Student: The target is a FeoA-like domain-containing protein from Sphingomonadales, with this sequence: MDSRSQVTSQTLDALATGLTASVAGIAPSAGPLTHRLIELGFDEGALVEVIHQAPLGDPIAVRVDGSVVALRRALANHVLLADPA

The starting binder is an antibody Fv: VH: EVQLLESGGGLVQPGGSLRLSCAASGFTFSSSYMSWVRQAPGKGLEWVSSISNSGSTTYYADSVKGRFTISRDNSKNTLYLQMNSLRAEDTAVYYCARINVVKAGGYPYEDVWGQGTTVTVSS VL: QAVLTQPASLSASPGASASLTCTLRSGINVGDYSIYWYQQKPGSPPQYLLSYLSDSSKQQGSGVPSRFSGSKDASANAGILLISGLQSEDEADYYCMIIQSNIFVFGGGTKLTVL

The two are predicted to dock like this:
Amino acid sequence: MDSRSQVTSQTLDALATGLTASVAGIAPSAGPLTHRLIELGFDEGALVEVIHQAPLGDPIAVRVDGSVVALRRALANHVLLADPA
Amino acid sequence: EVQLLESGGGLVQPGGSLRLSCAASGFTFSSSYMSWVRQAPGKGLEWVSSISNSGSTTYYADSVKGRFTISRDNSKNTLYLQMNSLRAEDTAVYYCARINVVKAGGYPYEDVWGQGTTVTVSS
Amino acid sequence: QAVLTQPASLSASPGASASLTCTLRSGINVGDYSIYWYQQKPGSPPQYLLSYLSDSSKQQGSGVPSRFSGSKDASANAGILLISGLQSEDEADYYCMIIQSNIFVFGGGTKLTVL
């Protein structure tokens, strides 16, 4: 287990390849990166899917808002998912 | 068990209004992205609208924008579709669905679909 | 051009295989999308069958027999649902779906007849 398991909502970093989720929001820990993540499409209600990961496991390729974005896992960890029980 | 149950369908004249409801049980509704999908008689599936878990973000098919409003009441575990300015082409079975939102790090969940409620728009 | 195109009908014999295609329009690359497949029998809501992104990233719906499988034909820009060992109960309408820009897009559906 790693530090990601401490989040009450799951994060995009933990979303397995080929699975889809909706964004619940951006964690306060993103600080100044919040606006960049929103500009990339990671605002509440957006549907996201991890479609690939690089050979070293980082970055991940994420489809969001009609585009594919290469996203470092450190950034993905700030994207909170709405995860039905 | 997980259930979605639609209600509120019926016969309505063109230009009329109708409000559909979908009662959810057996899962955490307030954490779920929810959708309406319709199917005209003898035709295929058409996505109509979706709403985020909090209700703050909504999406609509071009065919219904400006006429339909999706909403939810998380305290009542209920999803709604307000349909105004109804047209003959809105005649369909309307399904409430929880489509393809999976728990990160967990096993994939199944989609949940209701049995549908029928809307007929006719003179 | 429709976003997803499916043939309107397909027939096959019991015990044979059926290959149902879901072609994405030009400008959209099948490699970038999970292709979701649904079965619908008369008088019932659609039921999720499976989704396929790649051989390493796919899922099977609960209770869906392993004779249902997904794949892609990149040269045809298409998702494929393969149903092997056809049974009479497989006679149904089949829909593909993708998630594009926060909306769900369904294909027109294929009616599969098992003779």

Where do they meet?

Tutor: The heavy chain lies against target E44 and G45 and pairs with the strand at T20. The light chain covers target T17 to T20, L47, E49, I51 and R63. Numbering runs sequentially along each chain, following no antibody scheme. Every structure and binding effect we discuss is computed, not measured.

Student: Light S57, in CDR-L2, rests against target T17. Is binding preserved, improved or reduced following light S57E?

Tutor: Greatly reduced, the predictions say. No reliable bound arrangement emerges, so contacts cannot explain it. Glutamate may be too long, or its charge unwelcome. The start remains the incumbent, our best design so far.

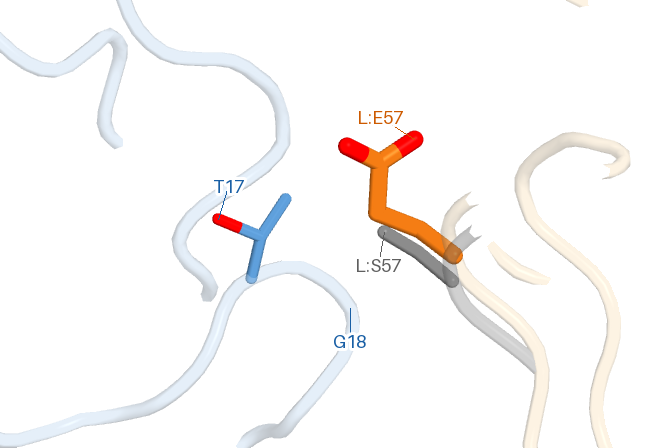
Light S57E near target T17 and G18, with the old side chain gray, the new one orange and target residues blue. Here and below, any dashes link polar atoms that lie close in one sampled model; the text follows the consensus of the predictions, so the two can differ.

Student: Heavy V102 touches target L19 and pairs backbones with T20. Light I99 touches target T20 and L47, and its backbone hydrogen-bonds to R63. Does a design with heavy V102Y and light I99L retain less affinity than the incumbent?

Tutor: Yes, far less is predicted, and its placement becomes uncertain. Tyrosine might crowd the paired backbones, but this design cannot separate the substitutions.

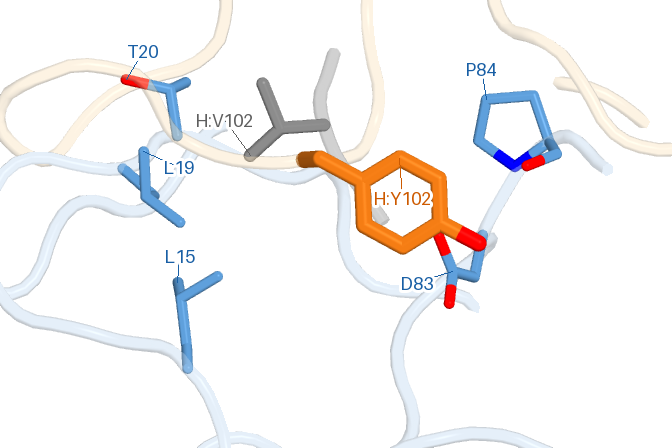
Heavy V102Y, laid onto the earlier design's pose, near target L19, T20 and D83.

Student: Heavy S56, in CDR-H2, hydrogen-bonds to target E44. Is the heavy S56K design a poorer binder?

Tutor: No, it is a better predicted binder and becomes the incumbent. Lysine lies against target E44 in place of the hydrogen bond. Its positive charge plausibly suits this acidic loop, although no salt bridge appears.

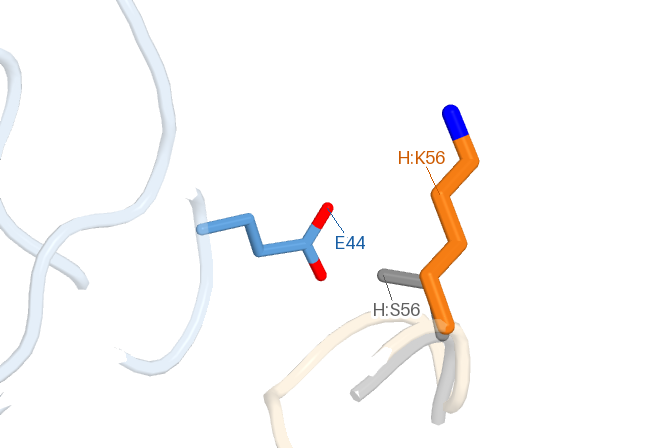
Heavy S56K beside target E44.

Student: Neighbouring heavy T57 hydrogen-bonds to the backbone of target E44 and touches G45. Does heavy T57H favour binding or disfavour it?

Tutor: It strongly disfavours predicted binding. Histidine keeps the backbone bond and adds one to target D43, while heavy K56 leaves target E44 for a salt bridge with D43. However, heavy Y59 loses its bond to target G45, and heavy Y33 its contact with target S22. The ring may force a rearrangement that costs more than the new bonds repay.

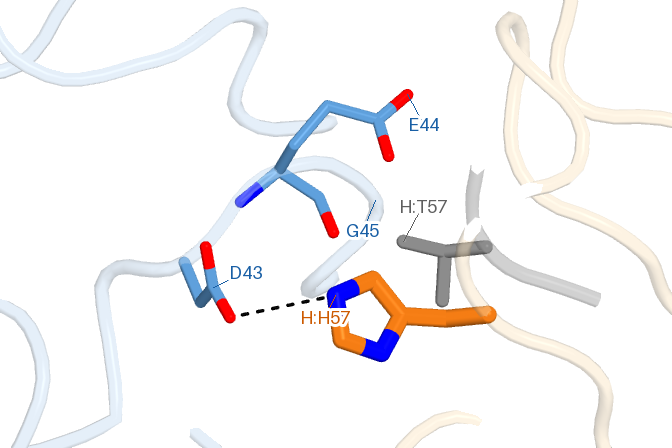
Heavy T57H beside target D43, E44 and G45.

Student: Heavy R98, in CDR-H3, has no lasting target contact. Is binding preserved, improved or reduced following heavy R98E?

Tutor: Roughly preserved in the prediction, so the incumbent stays. Glutamate makes no lasting contact either, which probably explains why reversing the charge matters so little.

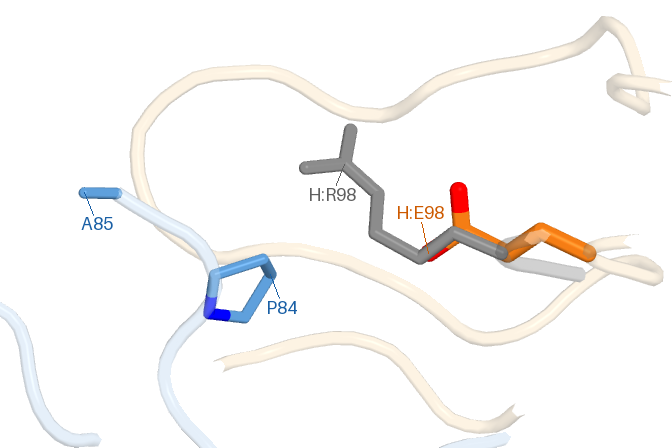
Heavy R98E with target P84 and A85.

Student: Light S34, in CDR-L1, hydrogen-bonds to target E49. Does the light S34K design retain less affinity than the incumbent?

Tutor: Yes, its computed affinity is far lower. Lysine bonds to the backbone of target G18 instead of pairing with E49. The binder shifts, separating heavy K56 from target E44 and breaking the bond from light I99 to target R63. The long side chain seems not to fit, despite its complementary charge.

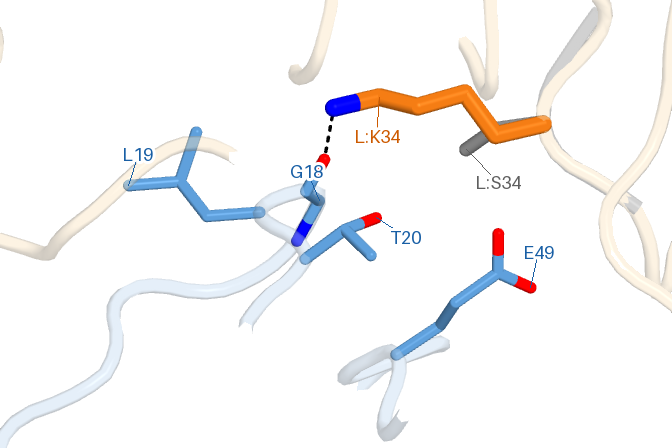
Light S34K among target G18, L19, T20 and E49.

Student: What about light S34R, replacing the same partner of target E49? Is that design a poorer binder?

Tutor: Yes, a far poorer one is predicted, with no dependable complex to inspect. As with lysine, length may be the problem.

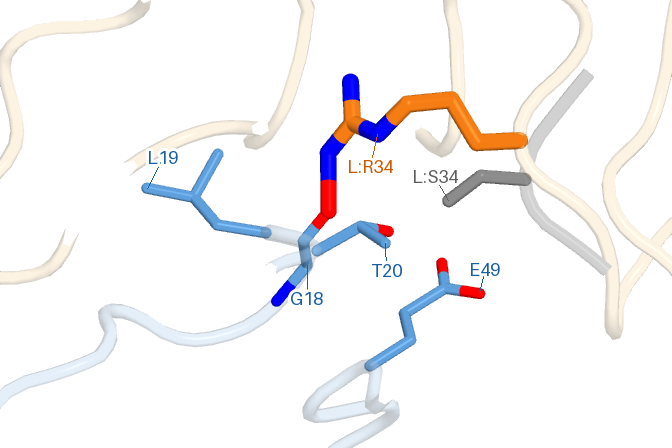
Light S34R among target G18, L19, T20 and E49.

Student: Heavy S31, in CDR-H1, touches target D83 in the incumbent. Does heavy S31R favour binding or disfavour it?

Tutor: Neither, it seems from the predictions, so it is not carried forward. Arginine forms a salt bridge with target D83 and a hydrogen bond to S9. The cost of immobilising it and stripping away water may cancel those gains.

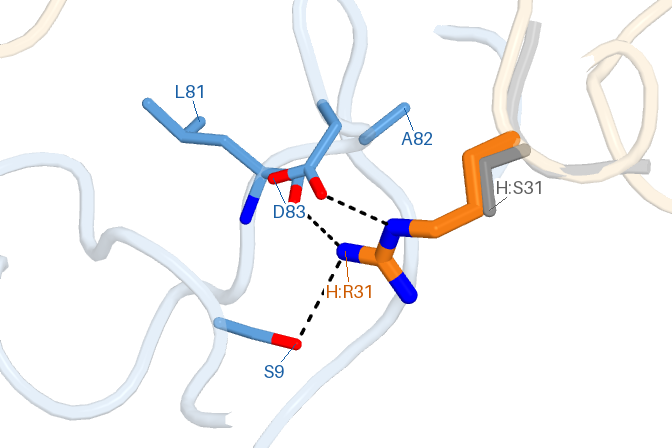
Heavy S31R near target S9 and D83.

Student: Light S57 still touches target T17. With heavy K56 present, is binding preserved, improved or reduced following light S57E?

Tutor: Predicted binding is again greatly reduced, and the binder finds no convincing placement. The lysine evidently does not offset whatever glutamate costs here.

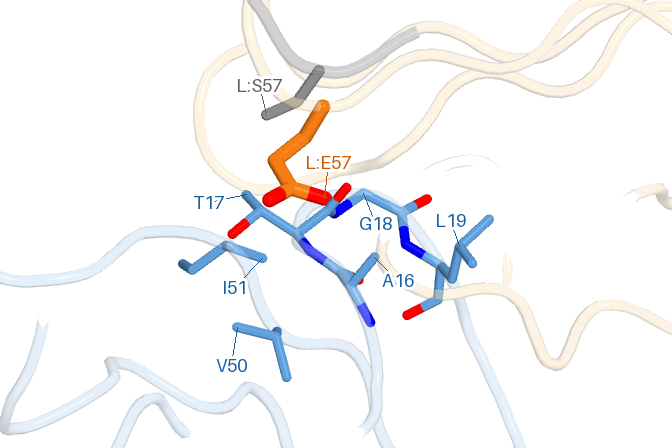
Light S57E, laid onto the earlier design's pose, near target T17, G18 and I51.

Student: Heavy N53 only grazes target V23, A24 and E44, and heavy V101 just brushes target P84. Does combining heavy N53P and V101I leave less affinity than the incumbent has?

Tutor: No, this design holds more predicted affinity, and both substitutions are carried forward. Proline, in CDR-H2, lightly contacts target S22 and A82, while isoleucine, in CDR-H3, settles against target T20. Heavy K56 loses contact with target E44. Isoleucine may fill space along the strand and proline may stiffen its loop, but neither can take the credit alone.

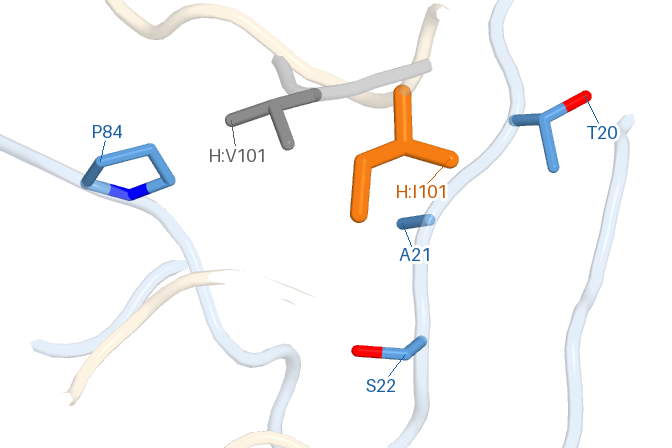
Heavy V101I near target T20, A21, S22 and P84.

Student: Heavy T57 now hydrogen-bonds to the backbone and side chain of target E44 and touches G45. Is the heavy T57S design a poorer binder?

Tutor: No, it is modelled as a better one and becomes the incumbent. Serine keeps those bonds and gives up the contact with target G45. Light N102 gains a bond to that glycine's backbone and a contact with target L47, while light I99 leaves target T20. Dropping the methyl while keeping the hydroxyl may let the neighbouring loops settle closer.

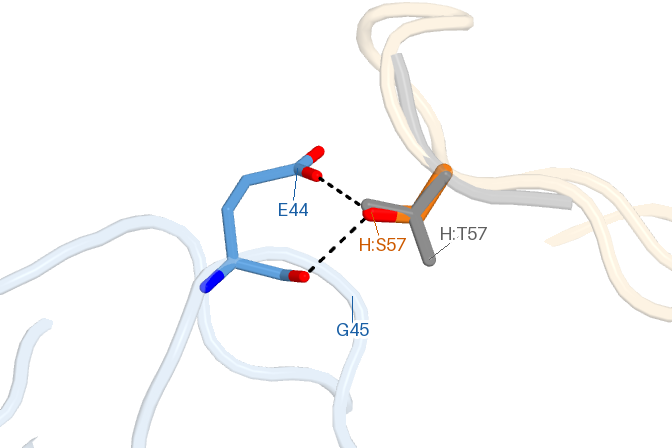
Heavy T57S beside target E44 and G45.

Student: So light N102, in CDR-L3, bonds to the backbone of target G45 and L47 and leans on L47. Does light N102F favour binding or disfavour it?

Tutor: It heavily disfavours computed binding, leaving no trustworthy bound structure. Phenylalanine's side chain cannot make the amide's hydrogen bonds, which is a likely cause.

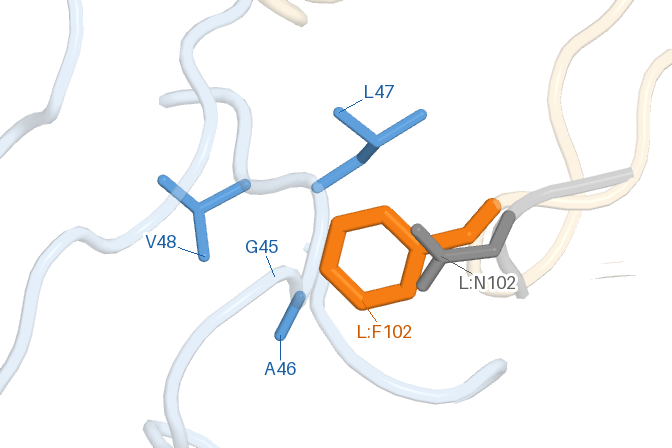
Light N102F, laid onto the earlier design's pose, near target G45, A46 and L47.

Student: Light I99, in the same loop, touches target L47 and bonds through its backbone to target R63. Is binding preserved, improved or reduced following light I99L alone?

Tutor: Sharply reduced, by prediction. Leucine keeps those interactions and even reaches target T20, so the contacts do not explain it. Perhaps isoleucine's branching near the backbone helps shape the loop.

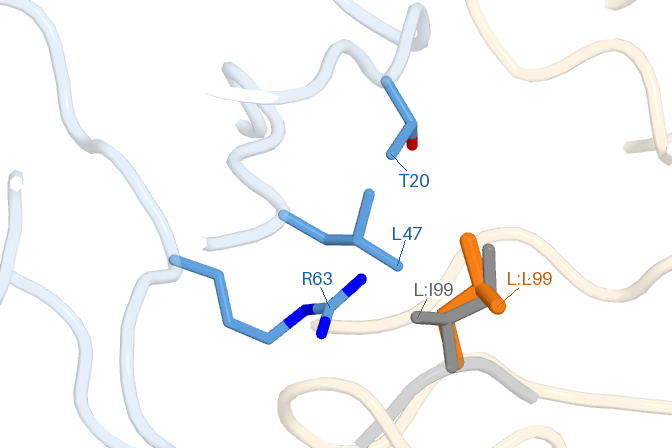
Light I99L among target T20, L47 and R63.

Student: Light S34 still bonds to target E49. Does the light S34N design retain less affinity than the incumbent?

Tutor: Yes, it is predicted to retain less. Asparagine keeps the bond to target E49 and adds one to the G18 backbone. Target R63 gains a bond to light Y33 but loses the one to light I99, a loss also seen with lysine here. Even modest extra bulk seems to disturb this region.

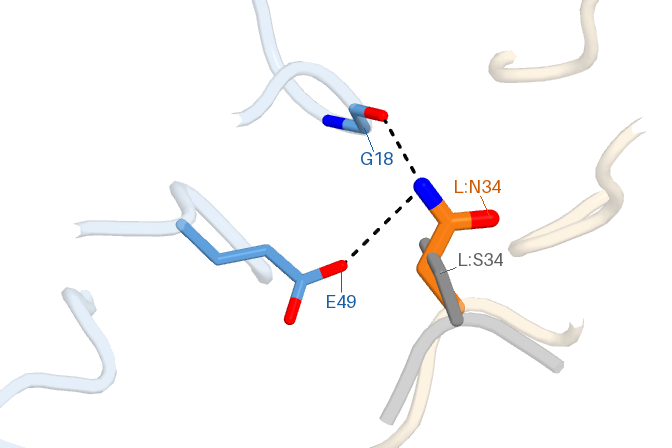
Light S34N near target G18 and E49.

Student: Light N102P replaces the asparagine that bonds to target G45 and L47. Is that design a poorer binder?

Tutor: Yes, far poorer in the predictions, with no well-defined complex. Proline restricts the backbone and, like phenylalanine, lacks the side-chain amide, again suggesting that those bonds matter.

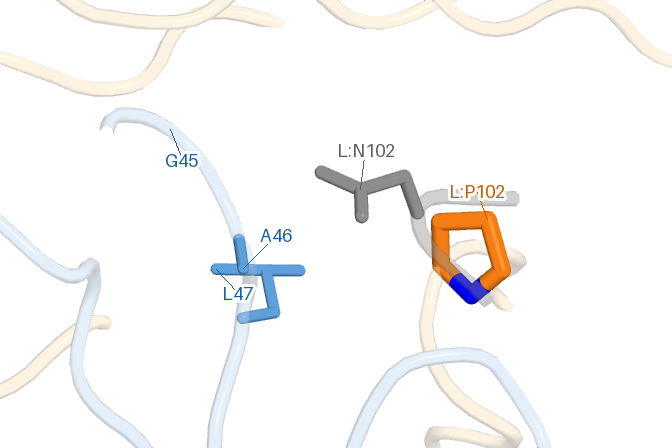
Light N102P beside target G45, A46 and L47.

Student: Heavy S57 bonds to target E44, and light Y33 lies against target R63. Does heavy S57R with light Y33N favour binding or disfavour it?

Tutor: The pair strongly disfavours modelled binding, and the new contacts cannot be read reliably. Arginine may crowd the loop, or asparagine may miss the ring's packing. Either or both could be responsible.

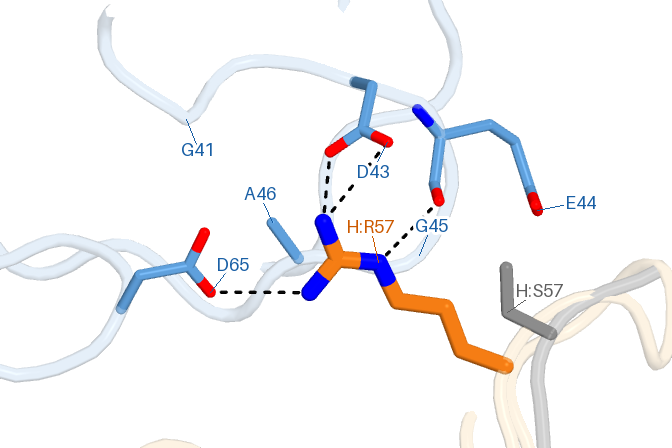
Heavy S57R near target D43, E44, G45 and D65.

Student: Heavy S52, in CDR-H2, also hydrogen-bonds to target E44. Is binding preserved, improved or reduced following heavy S52G?

Tutor: A large reduction is predicted. Glycine only skims target E44 and G45, and light N102 loses its bond to target G45 and its packing against L47. The backbone of heavy S54 picks up target E44, and light I99 regains target T20, apparently without compensating. The hydroxyl probably anchors this loop, and glycine may also loosen it.

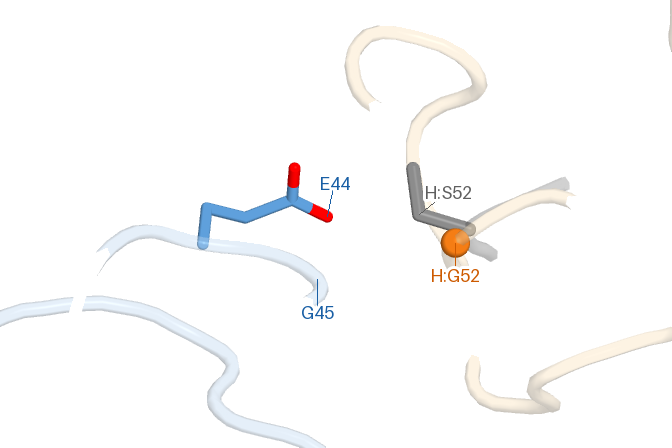
Heavy S52G beside target E44 and G45.

Student: Heavy I101 now nestles against target T20, A21 and L47. Does the heavy I101Q design retain less affinity than the incumbent?

Tutor: Yes, far less is expected, and no clear binding geometry emerges. A polar amide probably suits this largely nonpolar patch poorly.

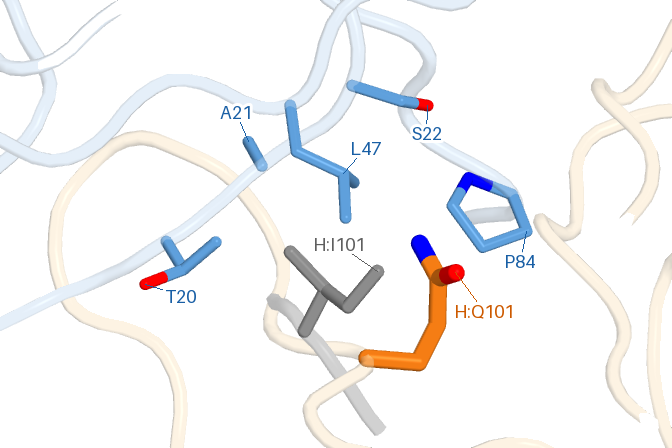
Heavy I101Q among target T20, A21, S22 and L47.

Student: Which design is best overall?

Tutor: The one carrying heavy N53P, S56K, T57S and V101I, with the light chain unchanged: VH: EVQLLESGGGLVQPGGSLRLSCAASGFTFSSSYMSWVRQAPGKGLEWVSSISPSGKSTYYADSVKGRFTISRDNSKNTLYLQMNSLRAEDTAVYYCARINIVKAGGYPYEDVWGQGTTVTVSS VL: QAVLTQPASLSASPGASASLTCTLRSGINVGDYSIYWYQQKPGSPPQYLLSYLSDSSKQQGSGVPSRFSGSKDASANAGILLISGLQSEDEADYYCMIIQSNIFVFGGGTKLTVL

It is predicted to bind far better than the start, with moderate confidence in the modelled interface.

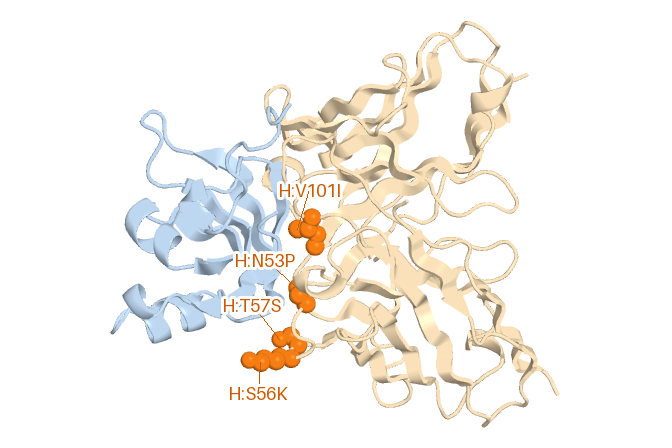
The whole final complex, with the target pale blue, the binder pale orange and side chains that differ from the start as orange spheres.

Student: What does this target want from a binder?

Tutor: The predictions favour small hydroxyl side chains facing its glutamates: serine at heavy 52, 54 and 57 for target E44, and at light 34 for target E49. Lysine is favoured over serine at heavy 56, near the acidic loop, though its direct contact does not persist.

Across target T20, A21 and L47, they favour branched nonpolar residues: isoleucine at light 99, isoleucine at heavy 101, whose gain comes together with proline at heavy 53, and valine at heavy 102, where the backbones pair. At light 102 they favour asparagine, which bonds to the target backbone at G45 and L47.

They argue against larger residues at light 34 or heavy 57, glutamate at light 57, leucine at light 99, glycine at heavy 52, glutamine at heavy 101, and losing the amide at light 102. An added hydrogen bond or salt bridge does not ensure better predicted binding, especially when neighbouring contacts give way.